# Shaping a minibinder for a tail assembly chaperone

How can a small helical protein cover a greasy patch while also satisfying the charges and exposed backbone around it? That is the problem posed by this site on a Streptomycetaceae tail assembly chaperone.

Target sequence: MSEHVQPLEAEDFDAWVSETNANIRPASIKIGGTVHVMPVGVPIAFTLQTRRLADREDVGALRTILVPIFGEQALDAWESTSPFGTEALPVLLRWCGANMAKPGSMSIAEAAASVEEDDAGKAPKNRAEKRAAAKKTKSSGKRS

Starting binder, 83 residues: SSRLRRLIYRFFIDVFRNLPEFAAELRARAESSSSEESEGLEARARFFIIQARFEVAEFLEFAEEDGSLSEEERRFFRDFLRQ

The predicted pose of the binder on its target:
């Protein structure tokens, strides 16, 4: 007769995360007619993919990095109806990088201006200036 | 291509640059909140910092070998890890 070890009662990590985030309003963005709510902070899956894919240069790697943020379904829709265009993608990534880490820190318009400034000037990343531009409120998300 | 790689690296940099600042904001909010809200905000701030330091340390090791970071970016992340 074999013996087996009963696991301890499961702790509820989802409840802890929810309680910890109760006073943090996540950012959201509408793409392809669907609203996507950003995670607050960095999903664990993103952390794992960052190390695996930091040396990659292809769209598949980018998709894998973005899945924990948007989900497979959203990315499939983007690829089908509006594949990651080279002009729009930098704006989306700038917006995501700011708003996932610090909700409300950058509007889409500010992200677009930041990308345009980087492209036009070759002046690489005046971070203080970009933070001042990103400091504008996110009233664009409230106009609807 | 090198353009797409640059976008991926920029995305990582943007995420990891903003986490310490948000953690500081959460700590400031915690100072003006009830004890229960304060504890949750502090836990979240600690989580962000721990995760950012872990990810930055791993990313920096790879990116420095590859030569993909600017001098300014490398200095920013190394200074962050020394705090």

Structures and binding effects here are computed, not measured, and reflect how a structure prediction model judges each interface. Every edit is to the binder, and each mutant is compared with the parent sequence, the best design so far.

## 1. Positions 22 and 24

What comes of changing phenylalanine 22 to tyrosine and alanine 24 to leucine? In the binder's first helix, Phe22 rests against target Ile24, Ala101, Lys102 and Pro103, while Ala24 has no stable contact.

Predicted binding is essentially unchanged, and the parent sequence stays. Tyr22 keeps only target Ala101, suggesting that the ring's other contacts are dispensable.

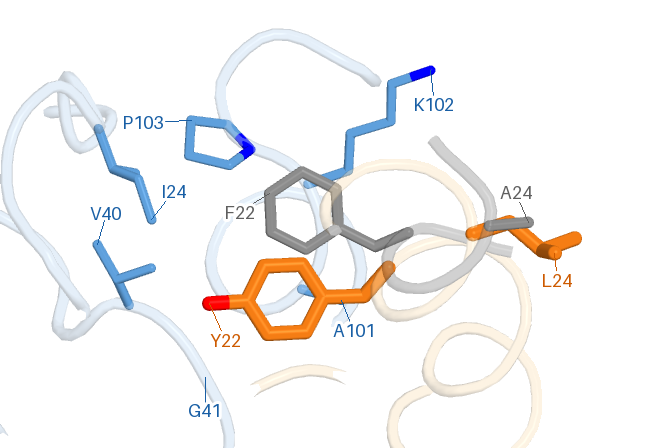
Phenylalanine 22 to tyrosine and alanine 24 to leucine, with old side chains gray, new ones orange and target residues, including Ala101 and Lys102, blue. Throughout, dashed lines are the polar contacts of just the one model drawn; the discussion ignores those that don't recur across predictions.

## 2. Position 66

Does changing aspartate 66 to arginine matter? This second-helix aspartate has no lasting contact with the target.

The mutant is a better predicted binder and becomes the parent sequence. Arg66 forms a salt bridge with target Asp55, so pairing opposite charges probably explains the gain.

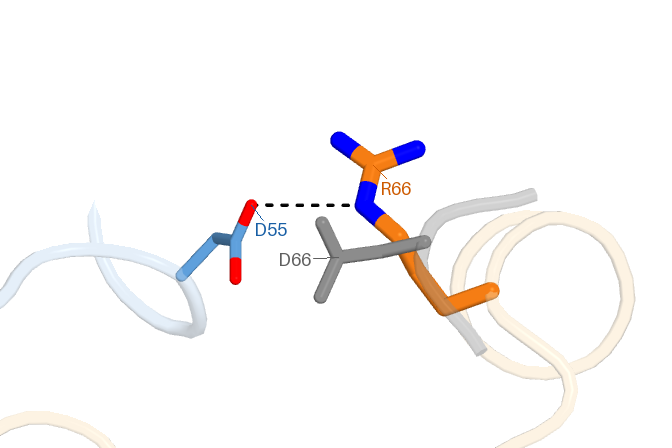
Aspartate 66 to arginine, with target Asp55.

## 3. Positions 4 and 58

What about leucine 4 to isoleucine with glutamate 58 to valine? First-helix Leu4 meets target Glu57, Asp58, Val59 and Leu62; second-helix Glu58 grazes target Thr47 and Arg51.

The pair is predicted to diminish binding. Ile4 keeps the same partners and Val58 holds none, leaving the cause unclear.

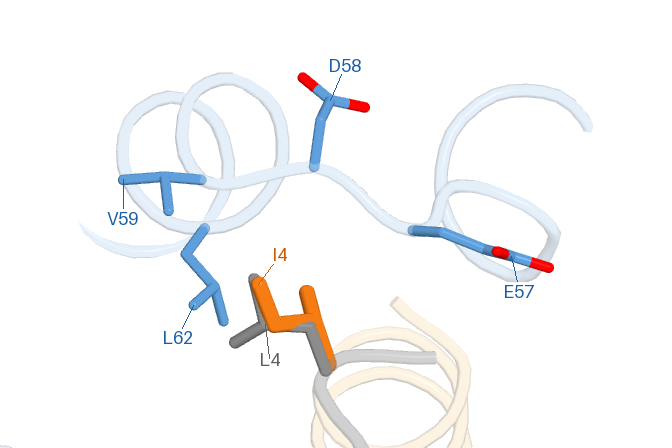
Leucine 4 to isoleucine, with target Glu57, Asp58, Val59 and Leu62.

## 4. Positions 3 and 8

How do arginine 3 to isoleucine and isoleucine 8 to glutamate fare? In the first helix, Arg3 brushes target Pro90, and Ile8 nestles among target Ala54, Arg56, Leu62 and Ile65.

This is a far poorer predicted binder, with no reliable placement on the target. Burying a carboxylate beside hydrophobic side chains may be costly, though neither edit is tested alone.

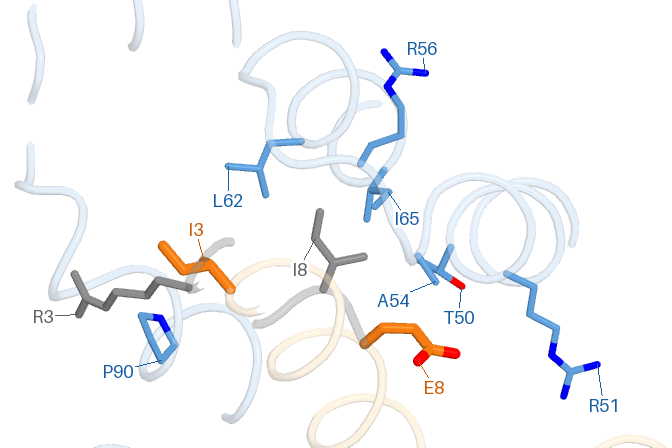
Isoleucine 8 to glutamate and arginine 3 to isoleucine, with target Leu62, Ile65 and Pro90.

## 5. Positions 8 and 58

What if isoleucine 8 to lysine accompanies glutamate 58 to valine? Ile8 still sits among target Ala54, Arg56, Leu62 and Ile65, and Glu58 skims target Thr47 and Arg51.

The edits are predicted to improve binding, and both carry forward. The binder shifts, and Lys8 hydrogen-bonds to the backbone of target Leu53, Ala54 and Arg56 while lying against Leu62 and Ile65. Binder Val58 settles onto target Thr47 and Arg51. Lysine plausibly suits a helix end, where free carbonyls can accept hydrogen bonds from its amine, but the credit cannot be divided.

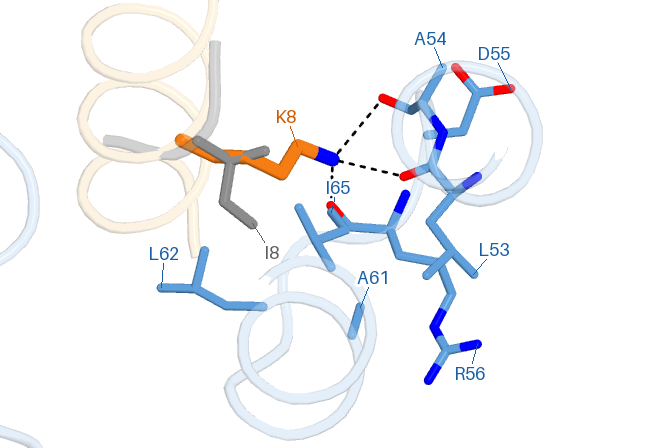
Isoleucine 8 to lysine, with target Leu53, Ala54 and Arg56.

## 6. Positions 8 and 15

What follows from lysine 8 to leucine and valine 15 to glutamine? Lys8 bonds to the target backbone, and first-helix Val15 touches target Val42, Phe46 and Met100.

Together they are predicted to impair binding severely, and the complex becomes uncertain. Leucine's side chain cannot donate hydrogen bonds, and glutamine brings an amide to a greasy spot; either could be responsible.

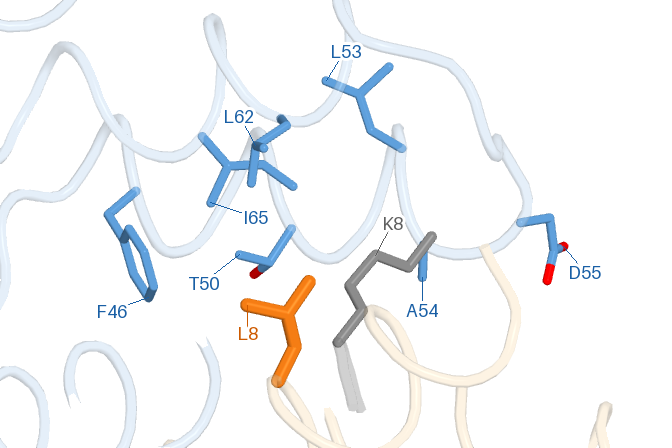
Lysine 8 to leucine, with target Leu53, Ala54, Leu62 and Ile65.

## 7. Positions 8 and 14

How about lysine 8 to tryptophan with aspartate 14 to threonine? Besides its backbone bonds, Lys8 contacts target Leu62 and Ile65. Binder Asp14 forms a salt bridge with target Arg94.

A much poorer predicted binder results. In a shifted complex, Trp8 meets target Phe46, Thr50, Leu62, Ile65 and Leu93, and Thr14 touches target Arg94 and Ala98. The added packing apparently cannot replace the lost polar bonds.

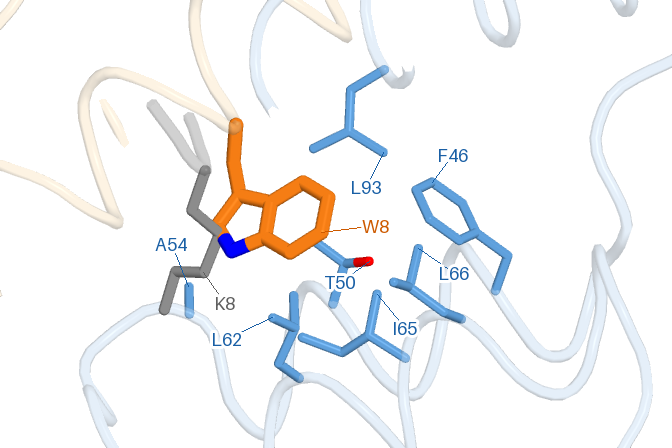
Lysine 8 to tryptophan, with target Phe46, Thr50 and Leu93.

## 8. Position 4

What does leucine 4 to isoleucine do alone? Leu4 lies along target Glu57, Asp58 and Val59.

It is predicted to diminish binding. Ile4 adds target Leu62, but binder Leu7 loses target Leu89 and Leu93. Branching nearer the backbone may alter how the helix sits in this parent sequence.

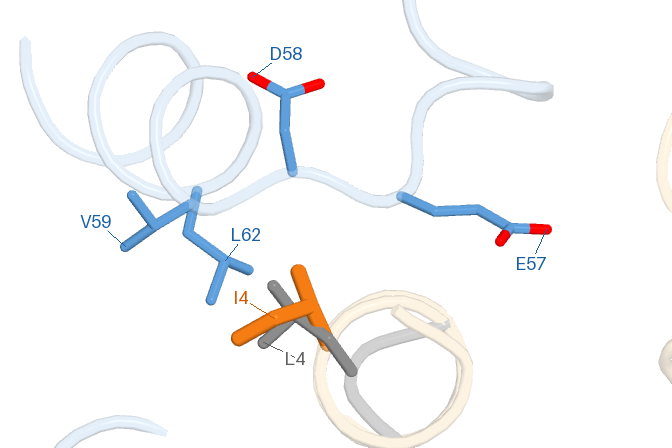
Leucine 4 to isoleucine, with target Glu57, Val59 and Leu62.

## 9. Positions 4, 22 and 40

What happens when leucine 4 to isoleucine joins phenylalanine 22 to arginine and glycine 40 to glutamate? Leu4 touches target Glu57 through Val59, and Phe22 meets target Val40, Gly41 and Ala101. Second-helix Gly40 has no regular partner.

The trio is predicted to boost binding and enters the parent sequence. Ile4 adds target Leu62, Arg22 lies against target Lys102, and binder Glu25 gains a salt bridge to that lysine. Glu40 makes no stable contact but may steady its helix better than glycine. Since Ile4 alone is unfavorable, the gain probably depends on one or both other edits.

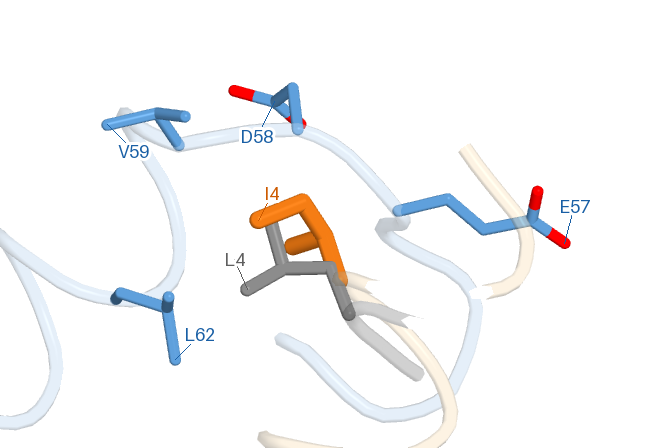
Leucine 4 to isoleucine, with target Asp58, Val59 and Leu62.

## 10. Positions 12 and 19

How does the first helix take phenylalanine 12 to isoleucine and leucine 19 to asparagine? Phe12 contacts target Thr50 and Ile65, and Leu19 covers target Val42.

The mutant is a far poorer predicted binder. Ile12 retains both partners, but Asn19 lets go, and binder Lys8 loses target Leu62. Reduced hydrophobic bulk may loosen the helix's fit.

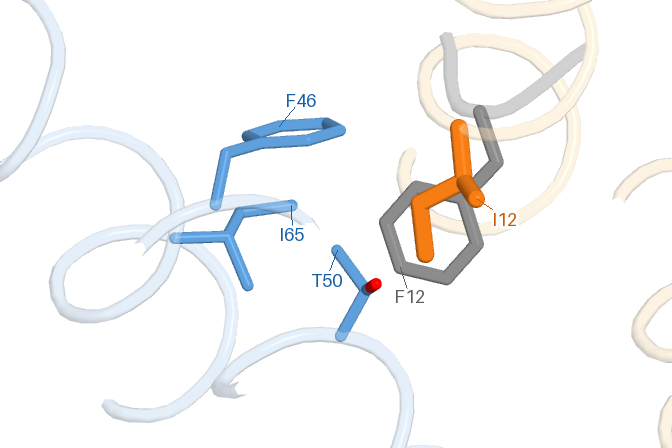
Phenylalanine 12 to isoleucine, with target Phe46, Thr50 and Ile65.

## 11. Positions 19, 48 and 62

What of leucine 19 to asparagine, phenylalanine 48 to leucine and phenylalanine 62 to valine? Leu19 touches target Val42. On the second helix, Phe48 lacks a consistent partner, while Phe62 spans target Thr50, Arg51 and Ala54.

These edits are predicted to impair binding greatly, leaving no dependable model of the complex. Weakening two hydrophobic contacts at once is a plausible cause.

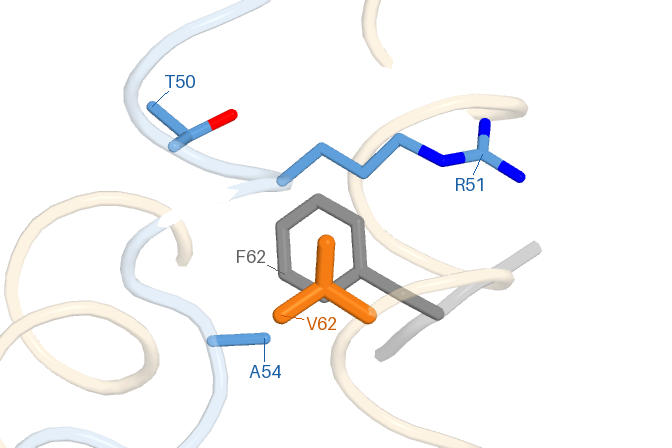
Phenylalanine 62 to valine, overlaid on the parent sequence's pose, with target Thr50, Arg51 and Ala54.

## 12. Positions 12, 19 and 62

How do phenylalanine 12 to isoleucine, leucine 19 to asparagine and phenylalanine 62 to valine combine? The original residues together cover target Val42, Thr50, Arg51, Ala54 and Ile65.

They make a much poorer predicted binder that cannot be placed with confidence. Each edit removes nonpolar surface, which may leave too little to seat it.

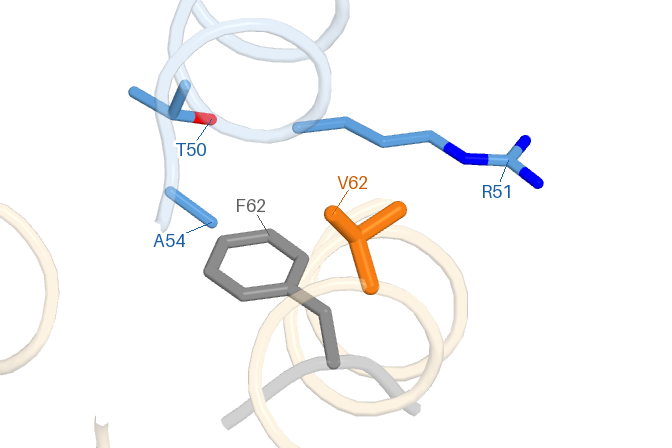
Phenylalanine 62 to valine, with target Thr50, Arg51 and Ala54.

## 13. Positions 2, 19 and 62

What if serine 2 to arginine accompanies leucine 19 to asparagine and phenylalanine 62 to valine? Ser2 grazes target Glu57, Leu19 meets target Val42, and Phe62 covers target Thr50, Arg51 and Ala54.

The combination is predicted to diminish binding sharply. Arg2 still only grazes its neighbor, Asn19 disengages, and Val62 scarcely reaches target Arg51 and Ala54. The lost packing seems to go uncompensated.

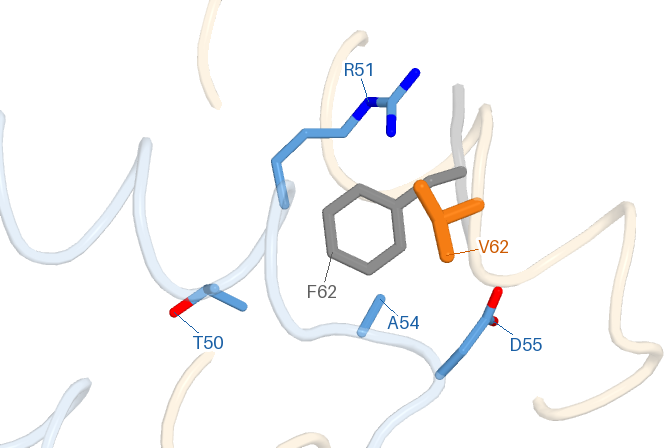
Phenylalanine 62 to valine, with target Arg51, Ala54 and Asp55.

## 14. Positions 12, 16 and 78

What results from phenylalanine 12 to isoleucine, phenylalanine 16 to leucine and arginine 78 to leucine? Phe12 touches target Thr50 and Ile65; Phe16, a turn along, meets target Phe46, Thr47 and Thr50. Third-helix Arg78 has no stable contact.

This mutant is a far poorer predicted binder. Ile12 keeps only target Thr50, and neither new leucine holds a contact. The smaller side chains probably cannot fill the space the rings leave.

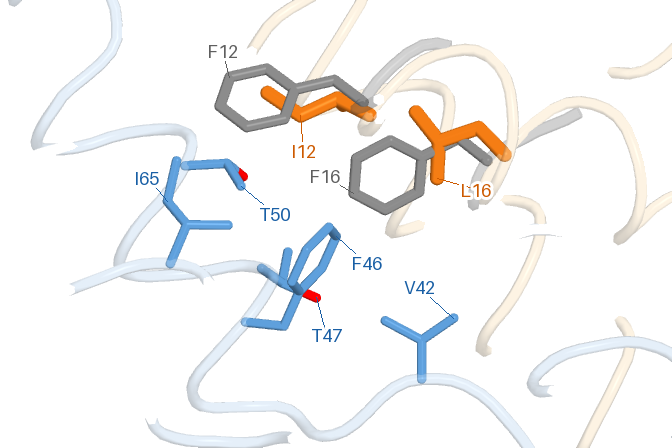
Phenylalanine 12 to isoleucine and phenylalanine 16 to leucine, with target Phe46, Thr50 and Ile65.

## 15. Position 19

What does leucine 19 to asparagine do by itself? Leu19's only steady partner is target Val42.

This edit alone is predicted to impair binding severely. The contact disappears, binder Val15 loses target Met100, and binder Gln51 loses its hydrogen bond to the target Val42 backbone. Leucine thus appears to anchor its surroundings, and its loss could account for much of the decline in earlier Asn19 mutants.

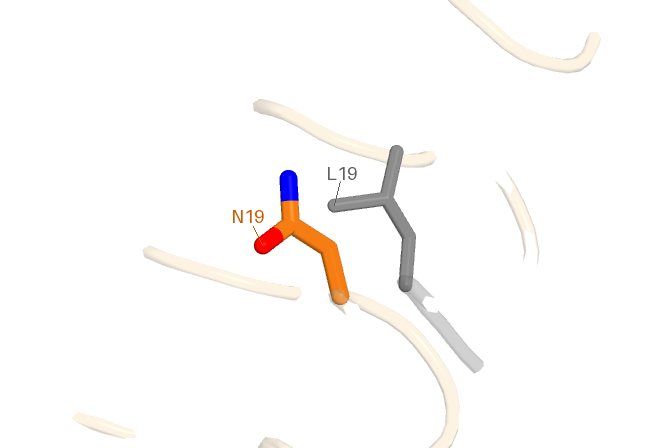
Leucine 19 to asparagine, with the old binder overlaid on the new pose and no target residue near enough to draw.

## 16. Positions 16 and 19

And phenylalanine 16 to leucine together with leucine 19 to asparagine? Phe16 rests on target Phe46, Thr47 and Thr50, and Leu19 on target Val42.

The result is a much poorer predicted binder of uncertain placement. Asn19 could suffice to explain this, so Leu16's share is unknown.

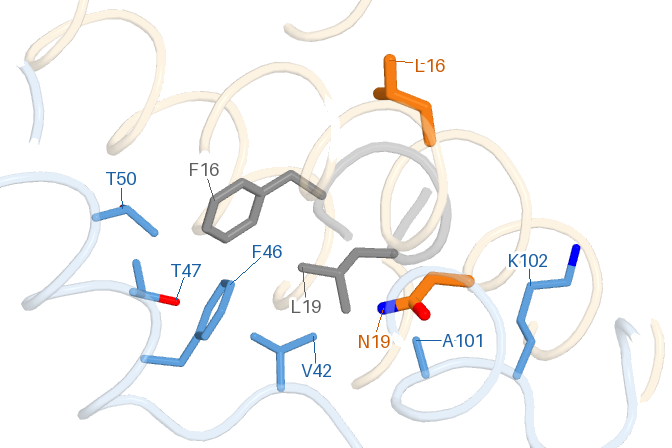
Phenylalanine 16 to leucine and leucine 19 to asparagine, overlaid on the parent sequence's pose, with target Val42, Phe46 and Thr50.

## 17. Positions 3, 19 and 22

How do arginine 3 to phenylalanine, leucine 19 to histidine and arginine 22 to lysine fare? Arg3 has no lasting partner, Leu19 contacts target Val42, and Arg22 contacts target Lys102.

They are predicted to diminish binding greatly. Phe3 gains target Pro90, but His19 only brushes target Val42 and Ala101, and Lys22 skims target Ile24 and Ala101. Histidine may be another poor polar substitute for leucine, though its effect is not isolated.

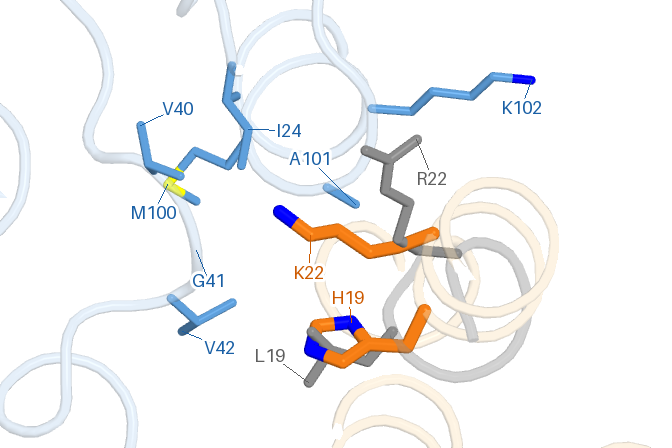
Arginine 22 to lysine and leucine 19 to histidine, with target Val42, Ala101 and Lys102.

## 18. Position 12

What is the effect of phenylalanine 12 to isoleucine alone? The ring lies against target Thr50 and Ile65.

The mutant is a far poorer predicted binder. Ile12 keeps both partners, yet binder Lys8, Phe16 and Gln51 lose target Leu62, Thr50 and Ile44, respectively. The ring's size and shape probably help seat the wider interface.

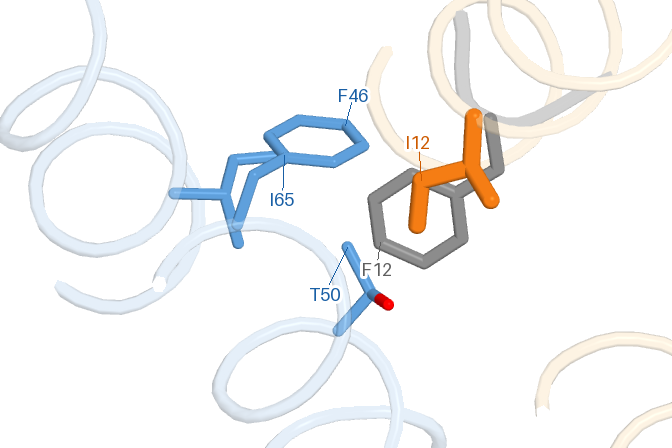
Phenylalanine 12 to isoleucine, with target Phe46, Thr50 and Ile65.

## What this target wants

The best design overall is mutant 9, a far better predicted binder than the start, with a confidently modelled interface. Its edits give it Ile4, Lys8, Arg22, Glu40, Val58 and Arg66.

Final sequence: SSRIRRLKYRFFIDVFRNLPERAAELRARAESSSSEESEELEARARFFIIQARFEVAVFLEFAEERGSLSEEERRFFRDFLRQ

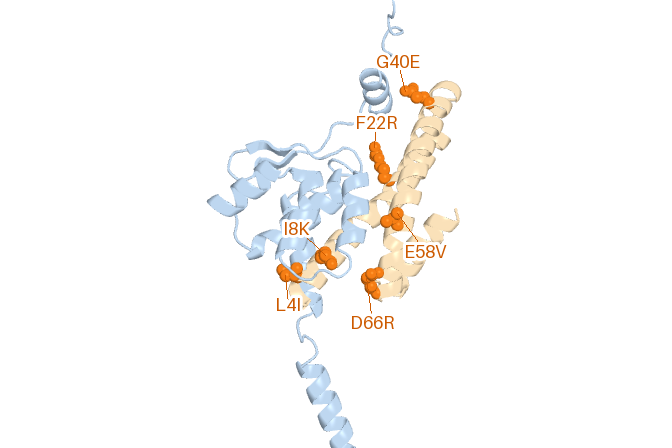
The final complex, with the target pale blue, the binder pale orange and side chains that differ from the start as orange spheres.

The predictions favor a hydrophobic face on the binder's first helix. Single edits support an aromatic ring at position 12 and leucine at 19. Binder Phe11, Val15 and Phe16, plus second-helix Phe62, also appear to carry the interface, judging only from contacts or combined edits.

Around that face, the predictions favor matched polar partners: arginine at 66 for target Asp55 and, in combination with Val58, lysine at 8 for the target's backbone carbonyls. They argue against shrinking Phe12 or making position 19 polar and, less certainly, against trimming Phe16 or Phe62 or placing glutamate, leucine or tryptophan at position 8.